# Fitting a minibinder to a clostridial endonuclease-like domain

A surface made of β-strands and loops sets a binder a mixed chemical problem. Exposed backbone groups need hydrogen-bond partners in the right geometry, nonpolar side chains need cover, and charged residues need either water or an opposite charge. Our target, a PD-(D/E)XK endonuclease-like domain-containing protein from Clostridia, presents such a surface to a helical minibinder of 77 residues.

Target sequence: MAKVQFSELWPQLMGLVPVYTRDGVNGTSILLEKNPALFCEVKTKTMLGRLCRTFLIDLRLAHRAYSHICGRRYAVPISLRPGLVMVPVRARTARVKDDGTRAYLVKDKIRKYLPEDRRSNMSGTRIVFVNDTSIVVPHRWSNVREVMVAAELVEREGVKLNGYLVDRIGCEVRENPDSYCCKKCPRRDLCYPEEE

Starting binder: MAFSEEEMEVVQQLSKIALNEEAYRAALEKLSEEEREALKRIVRAYRENPVAWYDAAGQEEQRDNIELFKKILKKIQ

A model of the two together, with the target as the first chain:
């Protein structure tokens, strides 16, 4: 299977959605705005970890930081950069405990979300993307709204957090993409004049 | 039953049509009225839940749609 290059794909990324293959393999469907979806035989949380590492972010540490910011222990949105806030939403019932239940959707790619009852006695929410495709998740609209509200806070605070990290180490990282050595830029505050 | 690798290539073609309005309209022009209604239903099914076309359980529900789309695809290529 081809290796997913998130450095090239992230602008189109709409979501990482867990799926089971014909053979029962727990994999991930990668929803893209303008291209057919990609599939990887990799757990969805592992794919999220790879996405985070593309932006030099450790998922476990990011989860802890954003958990404190938004006051949630579970289903914690993660900001990777402006325009790339990952929103966790329960998307399935796992066949095996460790297979995971969550999709990770890009906040800015969600155009709207509406109540939609699923089959018989099951509440659901239709999440409509900017390209007018959608998914239905097995959660009430109010639950989806709660995580979307948390994602707004994470987005706002993520700009502050990422700016802090960039201000202290980012000049060296940008100048040394292979090494990420952050100690050599004596003019870090001059390297990030982003407010102009 | 889940989709074969050949059938996943057919899903790729459906996806290209469903995600591009120009391609969608061009495909509709090549079809009879009955075939157009079928394609519209199939594209709507894709757009309303693309993940179902990649998930084994969803693929079982889409079996009739992919078989019909295979026939339509032959006419629009």
């Amino acid at each position: 299977m081809a290796k997913v290059q998130f450095s090239e794909l992230w602008p189109q990324l709409m979501g990482l959605v867990p799926v089971y293959t014909r053979d029962g393999v727990n994999g991930t469907s990668i929803l893209l705005e303008k291209n057919p979806a990609l599939f990887c035989e990799v757990k969805t949380k592992t794919m999220l970890g790879r996405l985070c590492r593309t932006f030099l972010i450790d998922l476990r540490l990011a989860h802890r930081a954003y958990s404190h910011i938004c006051g949630r222990r579970y289903a914690v949105p993660i900001s990777l950069r402006p325009g790339l806030v990952m929103v966790p939403v329960r998307a399935r019932t796992a066949r095996v405990k460790d297979d995971g239940t969550r999709a990770y959707l890009v906040k800015d790619k969600i155009r709207k979300y509406l109540p939609e009852d699923r089959r018989s006695n099951m509440s659901g929410t239709r999440i409509v993307f900017v390209n007018d495709t959608s998914i239905v998740v097995p959660h009430r609209w109010s639950n989806v709204r709660e995580v979307m509200v948390a994602a707004e806070l994470v987005e706002r605070e993520g700009v502050k957090l990422n700016g802090y990290l960039v201000d202290r180490i980012g000049c060296e990282v940008r100048e040394n993409p292979d090494s990420y050595c952050c100690k050599k830029c004596p003019r870090r505050d001059l390297c990030y004049p982003e407010e102009e | 039953m889940a989709f074969s690798e050949e059938e996943m290539e057919v899903v790729q073609q459906l996806s290209k049509i469903a995600l591009n309005e120009e391609a969608y309209r061009a495909a509709l022009e090549k079809l009879s009225e009955e075939e157009r209604e079928a394609l519209k239903r199939i594209v709507r099914a894709y757009r309303e839940n693309p993940v179902a076309w990649y998930d084994a359980a969803g693929q079982e529900e889409q079996r009739d749609n992919i078989e019909l789309f295979k026939k339509i695809l032959k006419k629009i290529q």

Nothing here is measured: the structures and the effects on binding are all predicted by computer.

At the start, the binder's first helix lies against the target loop containing N35 and P36. Binder residues R47 and E48 meet the target strand carrying T133 and S134, while binder residues V51, D55 and A56 lie along the target's V17 to Y20 strand. Each trial places substitutions in the best design so far, which we call the template.

## Trial 1: K16I

Binder K16, in helix 1, only grazes target P36. Relative to the template, K16I makes the predicted interaction much weaker.

Isoleucine reaches the proline no better than lysine does, and binder L19 loses its contact with target N35. Losing a flexible, charged side chain may disturb how this helix sits, although these small contact changes hardly explain so large an effect.

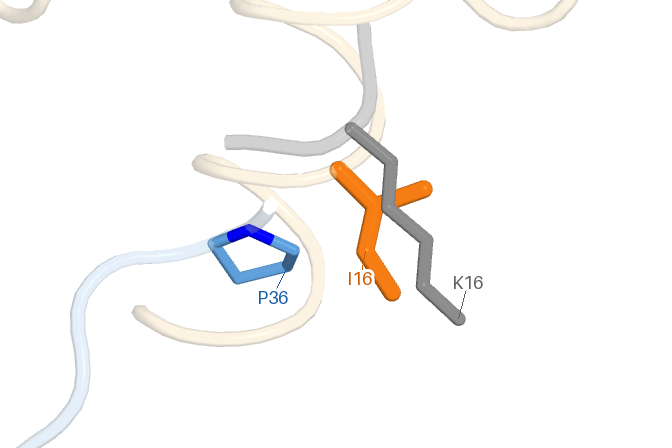
K16I beside target P36, with the old side chain in gray, the new one in orange and target residues in blue, as in all the close-ups. In every panel, a dashed line is a polar contact in that particular model; the text follows the consensus of the predictions, so the two can differ.

## Trial 2: S15L/Y54E

Binder S15, in helix 1, rests against target P36, and Y54, in helix 4, against target A37. This variant is predicted to bind far less strongly than the template.

The model cannot place it reliably on the target. Leucine may crowd the proline, while glutamate replaces an aromatic ring with a charge beside a nonpolar patch. Either could be responsible.

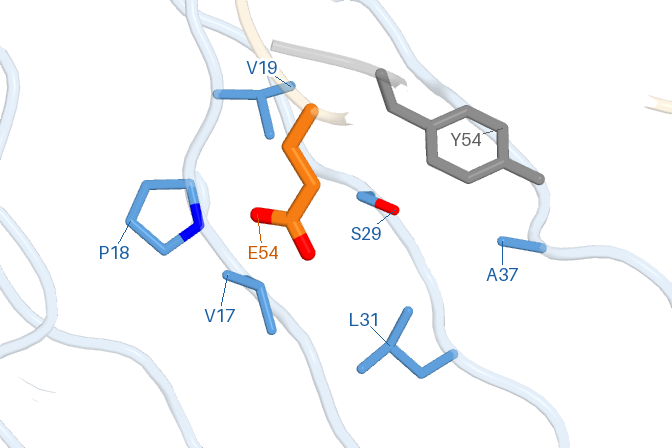
Y54E, laid onto the template's pose, with target V17, V19, L31 and A37 among the residues drawn.

## Trial 3: A2H/R47E

Binder A2, near the N-terminus, touches target R22. R47, in helix 3, lies against target T133 and makes a backbone-to-backbone hydrogen bond with target S134. The computed call for the pair is binding greatly weakened relative to the template.

No dependable complex emerges. Glutamate could keep the backbone bond, but its charge may be repelled by nearby target D132. The bulkier histidine cannot be cleared of blame.

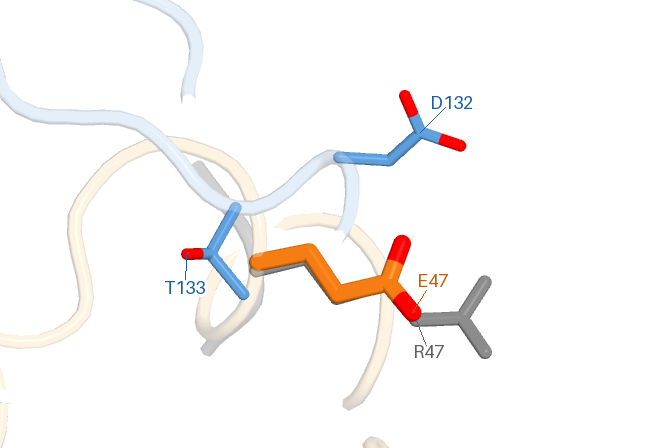
R47E, laid onto the template's pose, near target D132 and T133.

## Trial 4: A2D/D55E

Binder A2 contacts target R22. D55, in the loop after helix 4, sits against target V19 and hydrogen-bonds to the backbone of target Y20. The predicted effect on binding, judged against the template, is a large reduction.

The binder's position becomes uncertain, even though aspartate might seem a natural partner for R22. D55E preserves charge but adds a methylene, which could carry the carboxylate past its backbone partner.

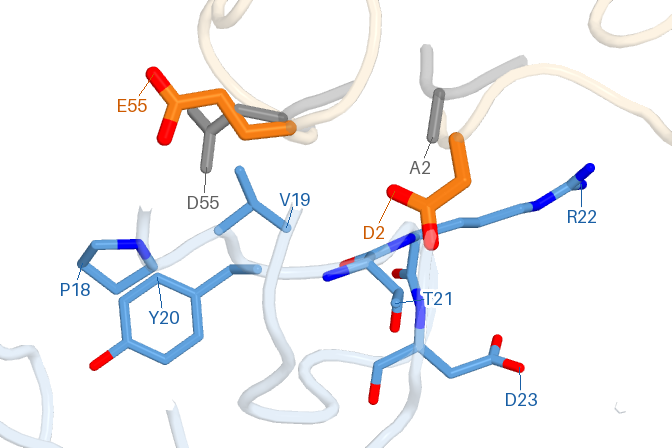
A2D and D55E, laid onto the template's pose, along target P18 to D23.

## Trial 5: N49V/D55E

Binder N49, in the loop between helices 3 and 4, brushes target S134 and I135, while D55 bonds to the target's Y20 backbone. In the modelled complex, this pair is strongly affinity-reducing.

Again the binding mode is unresolved. D55E is common to this trial and the previous one, which raises suspicion without isolating it. Asparagine often caps the start of a helix, so valine could also destabilize the binder locally.

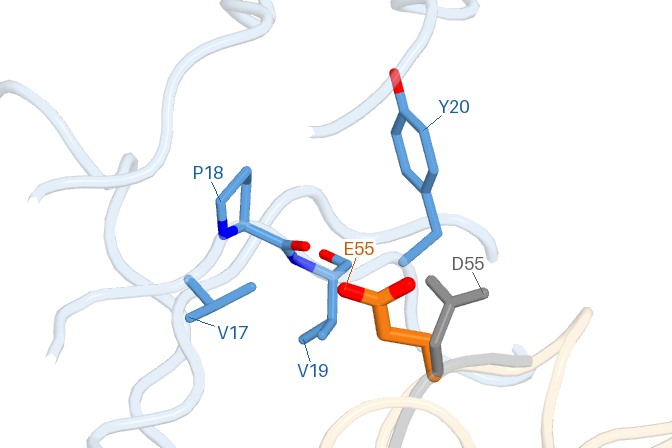
D55E, laid onto the template's pose, beside target V17 to Y20.

## Trial 6: Q12G/D55F

Binder Q12, in helix 1, lightly touches target P36 and A37, and D55 contacts target V19 and Y20. Relative to the template, these substitutions make the computed interaction much weaker.

The prediction settles on no clear arrangement. Phenylalanine might cover a valine, but its ring cannot replace the aspartate's hydrogen bond. Glycine also tends to loosen a helix.

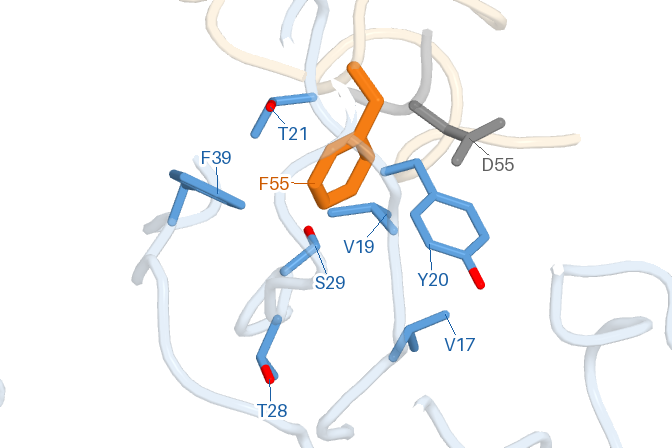
D55F, laid onto the template's pose, with target V19, Y20 and F39 among the residues drawn.

## Trial 7: R47F/D55N

Binder R47 meets target T133 and S134, and D55 meets target V19 and Y20, so both strand contacts are involved. The variant is expected to bind far less strongly than the template.

It cannot be docked with confidence. Asparagine is about the size of aspartate but is neutral and a weaker hydrogen-bond acceptor, so position 55 may need both length and charge. Alternatively, phenylalanine may suit the target's polar N131 to T133 stretch poorly.

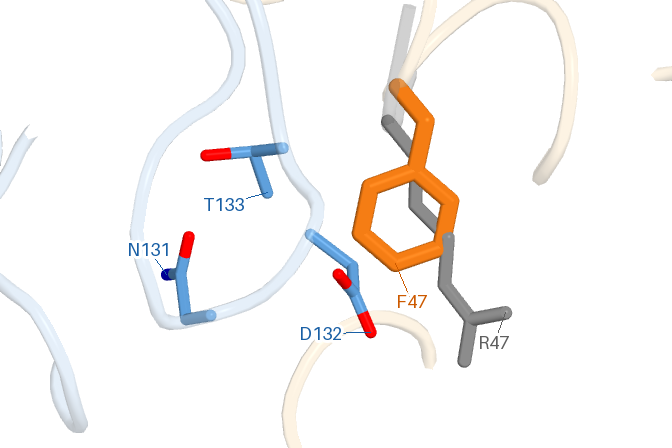
R47F, laid onto the template's pose, near target N131, D132 and T133.

## Trial 8: A56P/E61R

Binder A56, a loop residue, shares a backbone hydrogen bond with target Y20. E61, in helix 5, has no lasting target contact. The predicted verdict is sharply weakened binding compared with the template.

No trustworthy pose remains. Proline lacks an amide hydrogen and restricts the backbone, so it plausibly disrupts the pairing with Y20. The charge reversal at position 61 may contribute too.

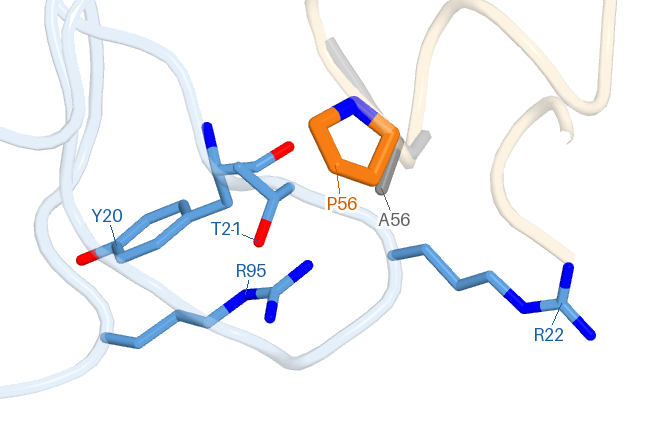
A56P, laid onto the template's pose, near target Y20, T21, R22 and R95.

## Trial 9: Q12E/S15A

In helix 1, binder Q12 skims target P36 and A37, and S15 lies against P36. Judged against the template, the predicted effect on binding is an improvement.

E12 now sits firmly against the proline, and A15 retains its contact there. Alanine favors helices and offers a small nonpolar face, so the helix may seat better, but the credit belongs to the pair. Both substitutions enter the template.

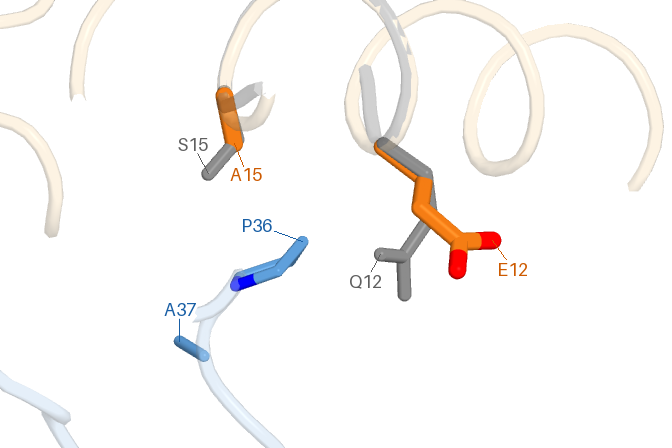
Q12E and S15A beside target P36 and A37.

## Trial 10: Y54V

Binder Y54, in helix 4, covers target A37. For the computed complex, Y54V is a large affinity-reducing change.

Valine touches target F39 instead of A37. It remains nonpolar, but probably cannot fill the space the ring occupies, and its branching suits a helix poorly. Since this substitution stands alone, it shows that hydrophobicity is not sufficient here.

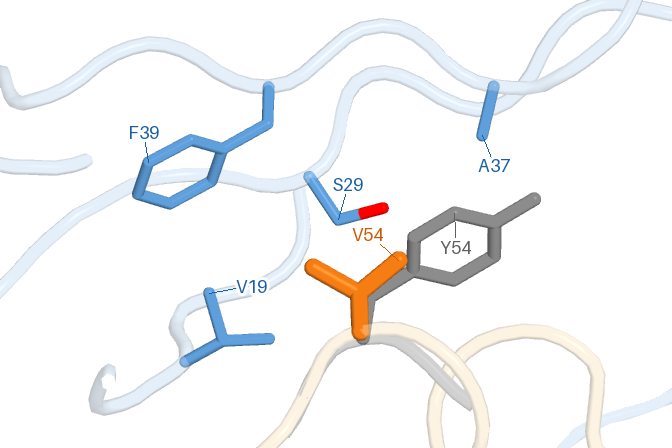
Y54V among target V19, S29, A37 and F39.

## Trial 11: S32D/A57E

Binder S32 and A57 both lie in loops, and neither touches the target consistently. Relative to the template, S32D/A57E makes the predicted interaction stronger.

D32 stays clear of the target, while E57 just reaches target R95. Attraction between carboxylate and arginine is a reasonable explanation, though the contact is faint and an indirect effect of D32 is possible. Both are carried forward.

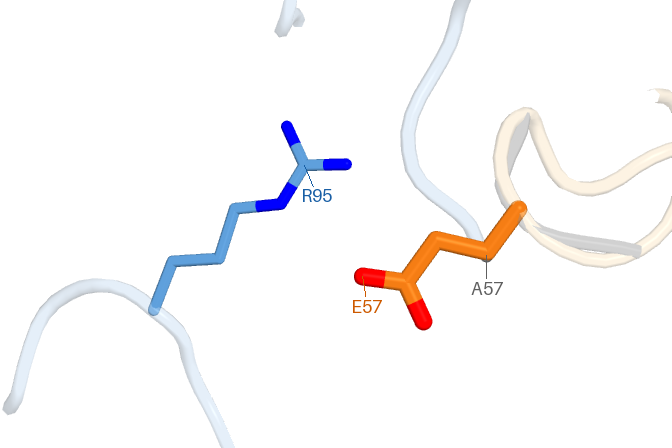
A57E near target R95.

## Trial 12: R47A/E48R

At the end of helix 3, binder R47 contacts target T133 and S134, and E48 makes backbone hydrogen bonds involving target R126 and S134. The variant is modelled as binding far less strongly than the template.

Its placement is unreliable. Alanine removes most of the side chain lying on T133, and the new arginine brings positive charge toward R126. Backbone bonds probably still depend on the side chains around them.

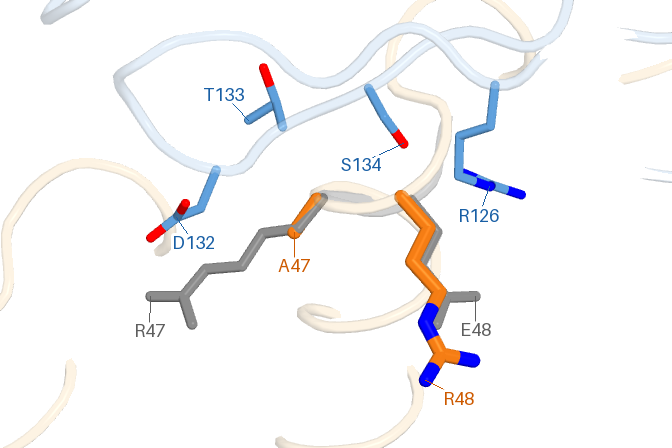
R47A and E48R, laid onto the template's pose, near target R126, D132, T133 and S134.

## Trial 13: A2K/K16Y

Binder A2 touches target R22, and in the current template K16 lies against target P36. The computed assessment is much weaker binding than the template's.

The model finds no convincing fit. Lysine at position 2 could be repelled by R22. Tyrosine can stack on proline but, like the earlier isoleucine, it gives up the charge and flexibility of K16.

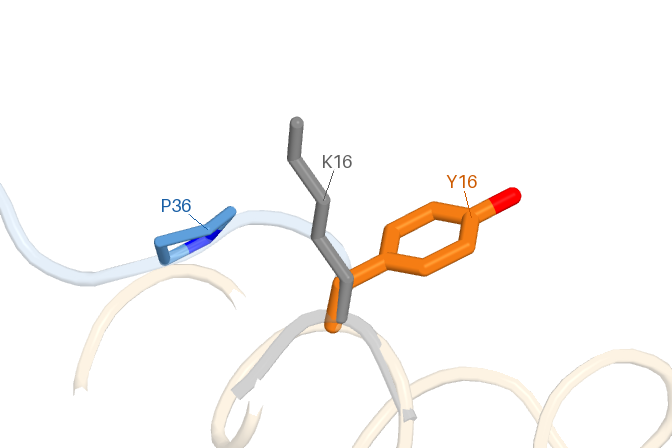
K16Y, laid onto the template's pose, beside target P36.

## Trial 14: G58L

Binder G58, in the loop before helix 5, makes no stable contact with the target. Its replacement by leucine is predicted to improve binding over the template.

L58 makes no steady target contact either, but other residues shift. Binder A56 gains target T21, E57 gains target Y20, and L19 gains target K34, while V51 loses target L31. Replacing a flexible glycine may steady the loop in a shape that fits the strand. G58L joins the template.

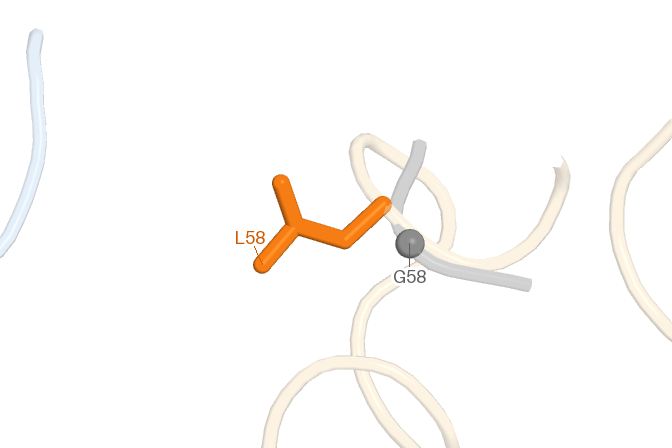
G58L, with no target residue close enough to be drawn.

## Trial 15: A15I/E48D

Binder A15 rests on target P36, and E48 hydrogen-bonds with target R126 and S134. In the prediction, this pair lowers affinity greatly.

No well-defined complex results. Isoleucine may overfill position 15, as leucine may have earlier. Aspartate keeps the charge at position 48 but is shorter and less suited to a helix. The two effects cannot be separated.

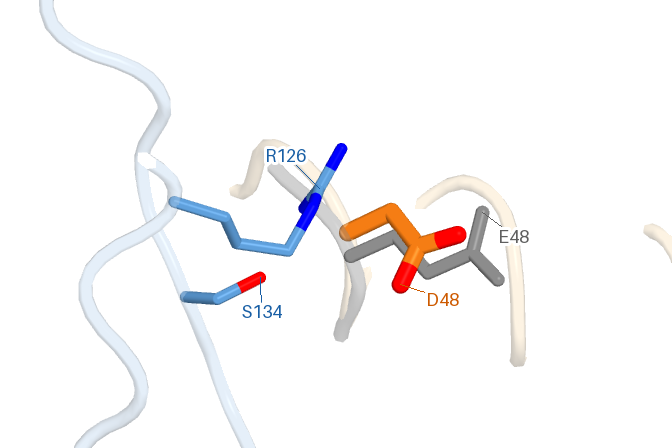
E48D, laid onto the template's pose, near target R126 and S134.

## Trial 16: A15S/W53F

Binder A15 contacts target P36, whereas W53, in helix 4, has no persistent target contact. Relative to the template, A15S/W53F makes the predicted interaction much weaker.

S15 still touches P36, F53 stays off the target, and binder L19 loses target K34. The serine may undo part of the gain from trial 9, or the smaller ring may loosen the binder's own packing. The contacts do not settle the question.

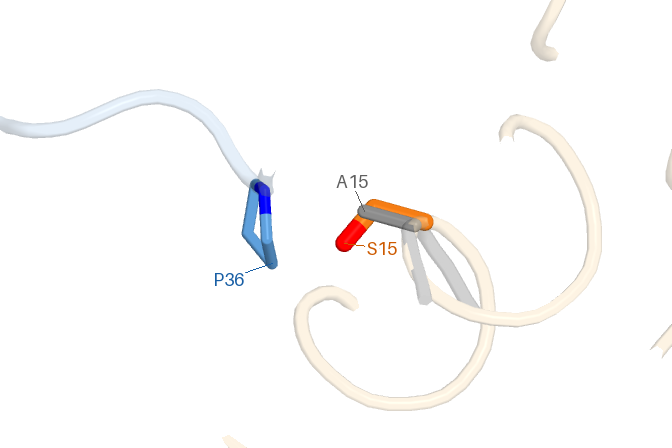
A15S beside target P36.

## What this target wants from a binder

The best design is the template from trial 14, carrying Q12E/S15A/S32D/A57E/G58L. It is predicted to bind far better than the starting design, with a confidently modelled interface.

Final binder: MAFSEEEMEVVEQLAKIALNEEAYRAALEKLDEEEREALKRIVRAYRENPVAWYDAELQEEQRDNIELFKKILKKIQ

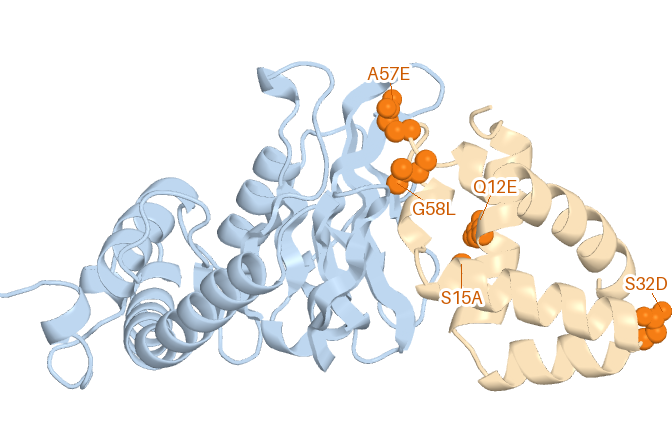
The whole final complex, with the target in pale blue, the binder in pale orange and the side chains that differ from the start as orange spheres.

Along the target's V17 to T21 strand, the predictions favor nonpolar V51 on V17, a short carboxylate at binder position 55, and a backbone at position 56 that can pair with Y20. Leucine is preferred to glycine at position 58, apparently for its effect on the loop. Acidic residues suit the neighboring arginines: in the final model, binder E57 forms a salt bridge with target R95, and binder E61 with target R119.

At the target's K34 to A37 loop, the predictions favor a small residue at binder position 15, flanked by E12 and K16 around the proline, with L19 against K34 and N35 and an aromatic ring at position 54 over A37. At target R126, T133 and S134, they favor retaining binder R47, E48 and P50. Binder A2 remains a small contact for target R22.

The clearest things to avoid are K16I and Y54V, each unfavorable on its own. Bulk at positions 2 or 15, proline at 56, and changes to R47, E48 or D55 also fare poorly in the predictions, but these appear only in pairs, so their individual costs remain uncertain.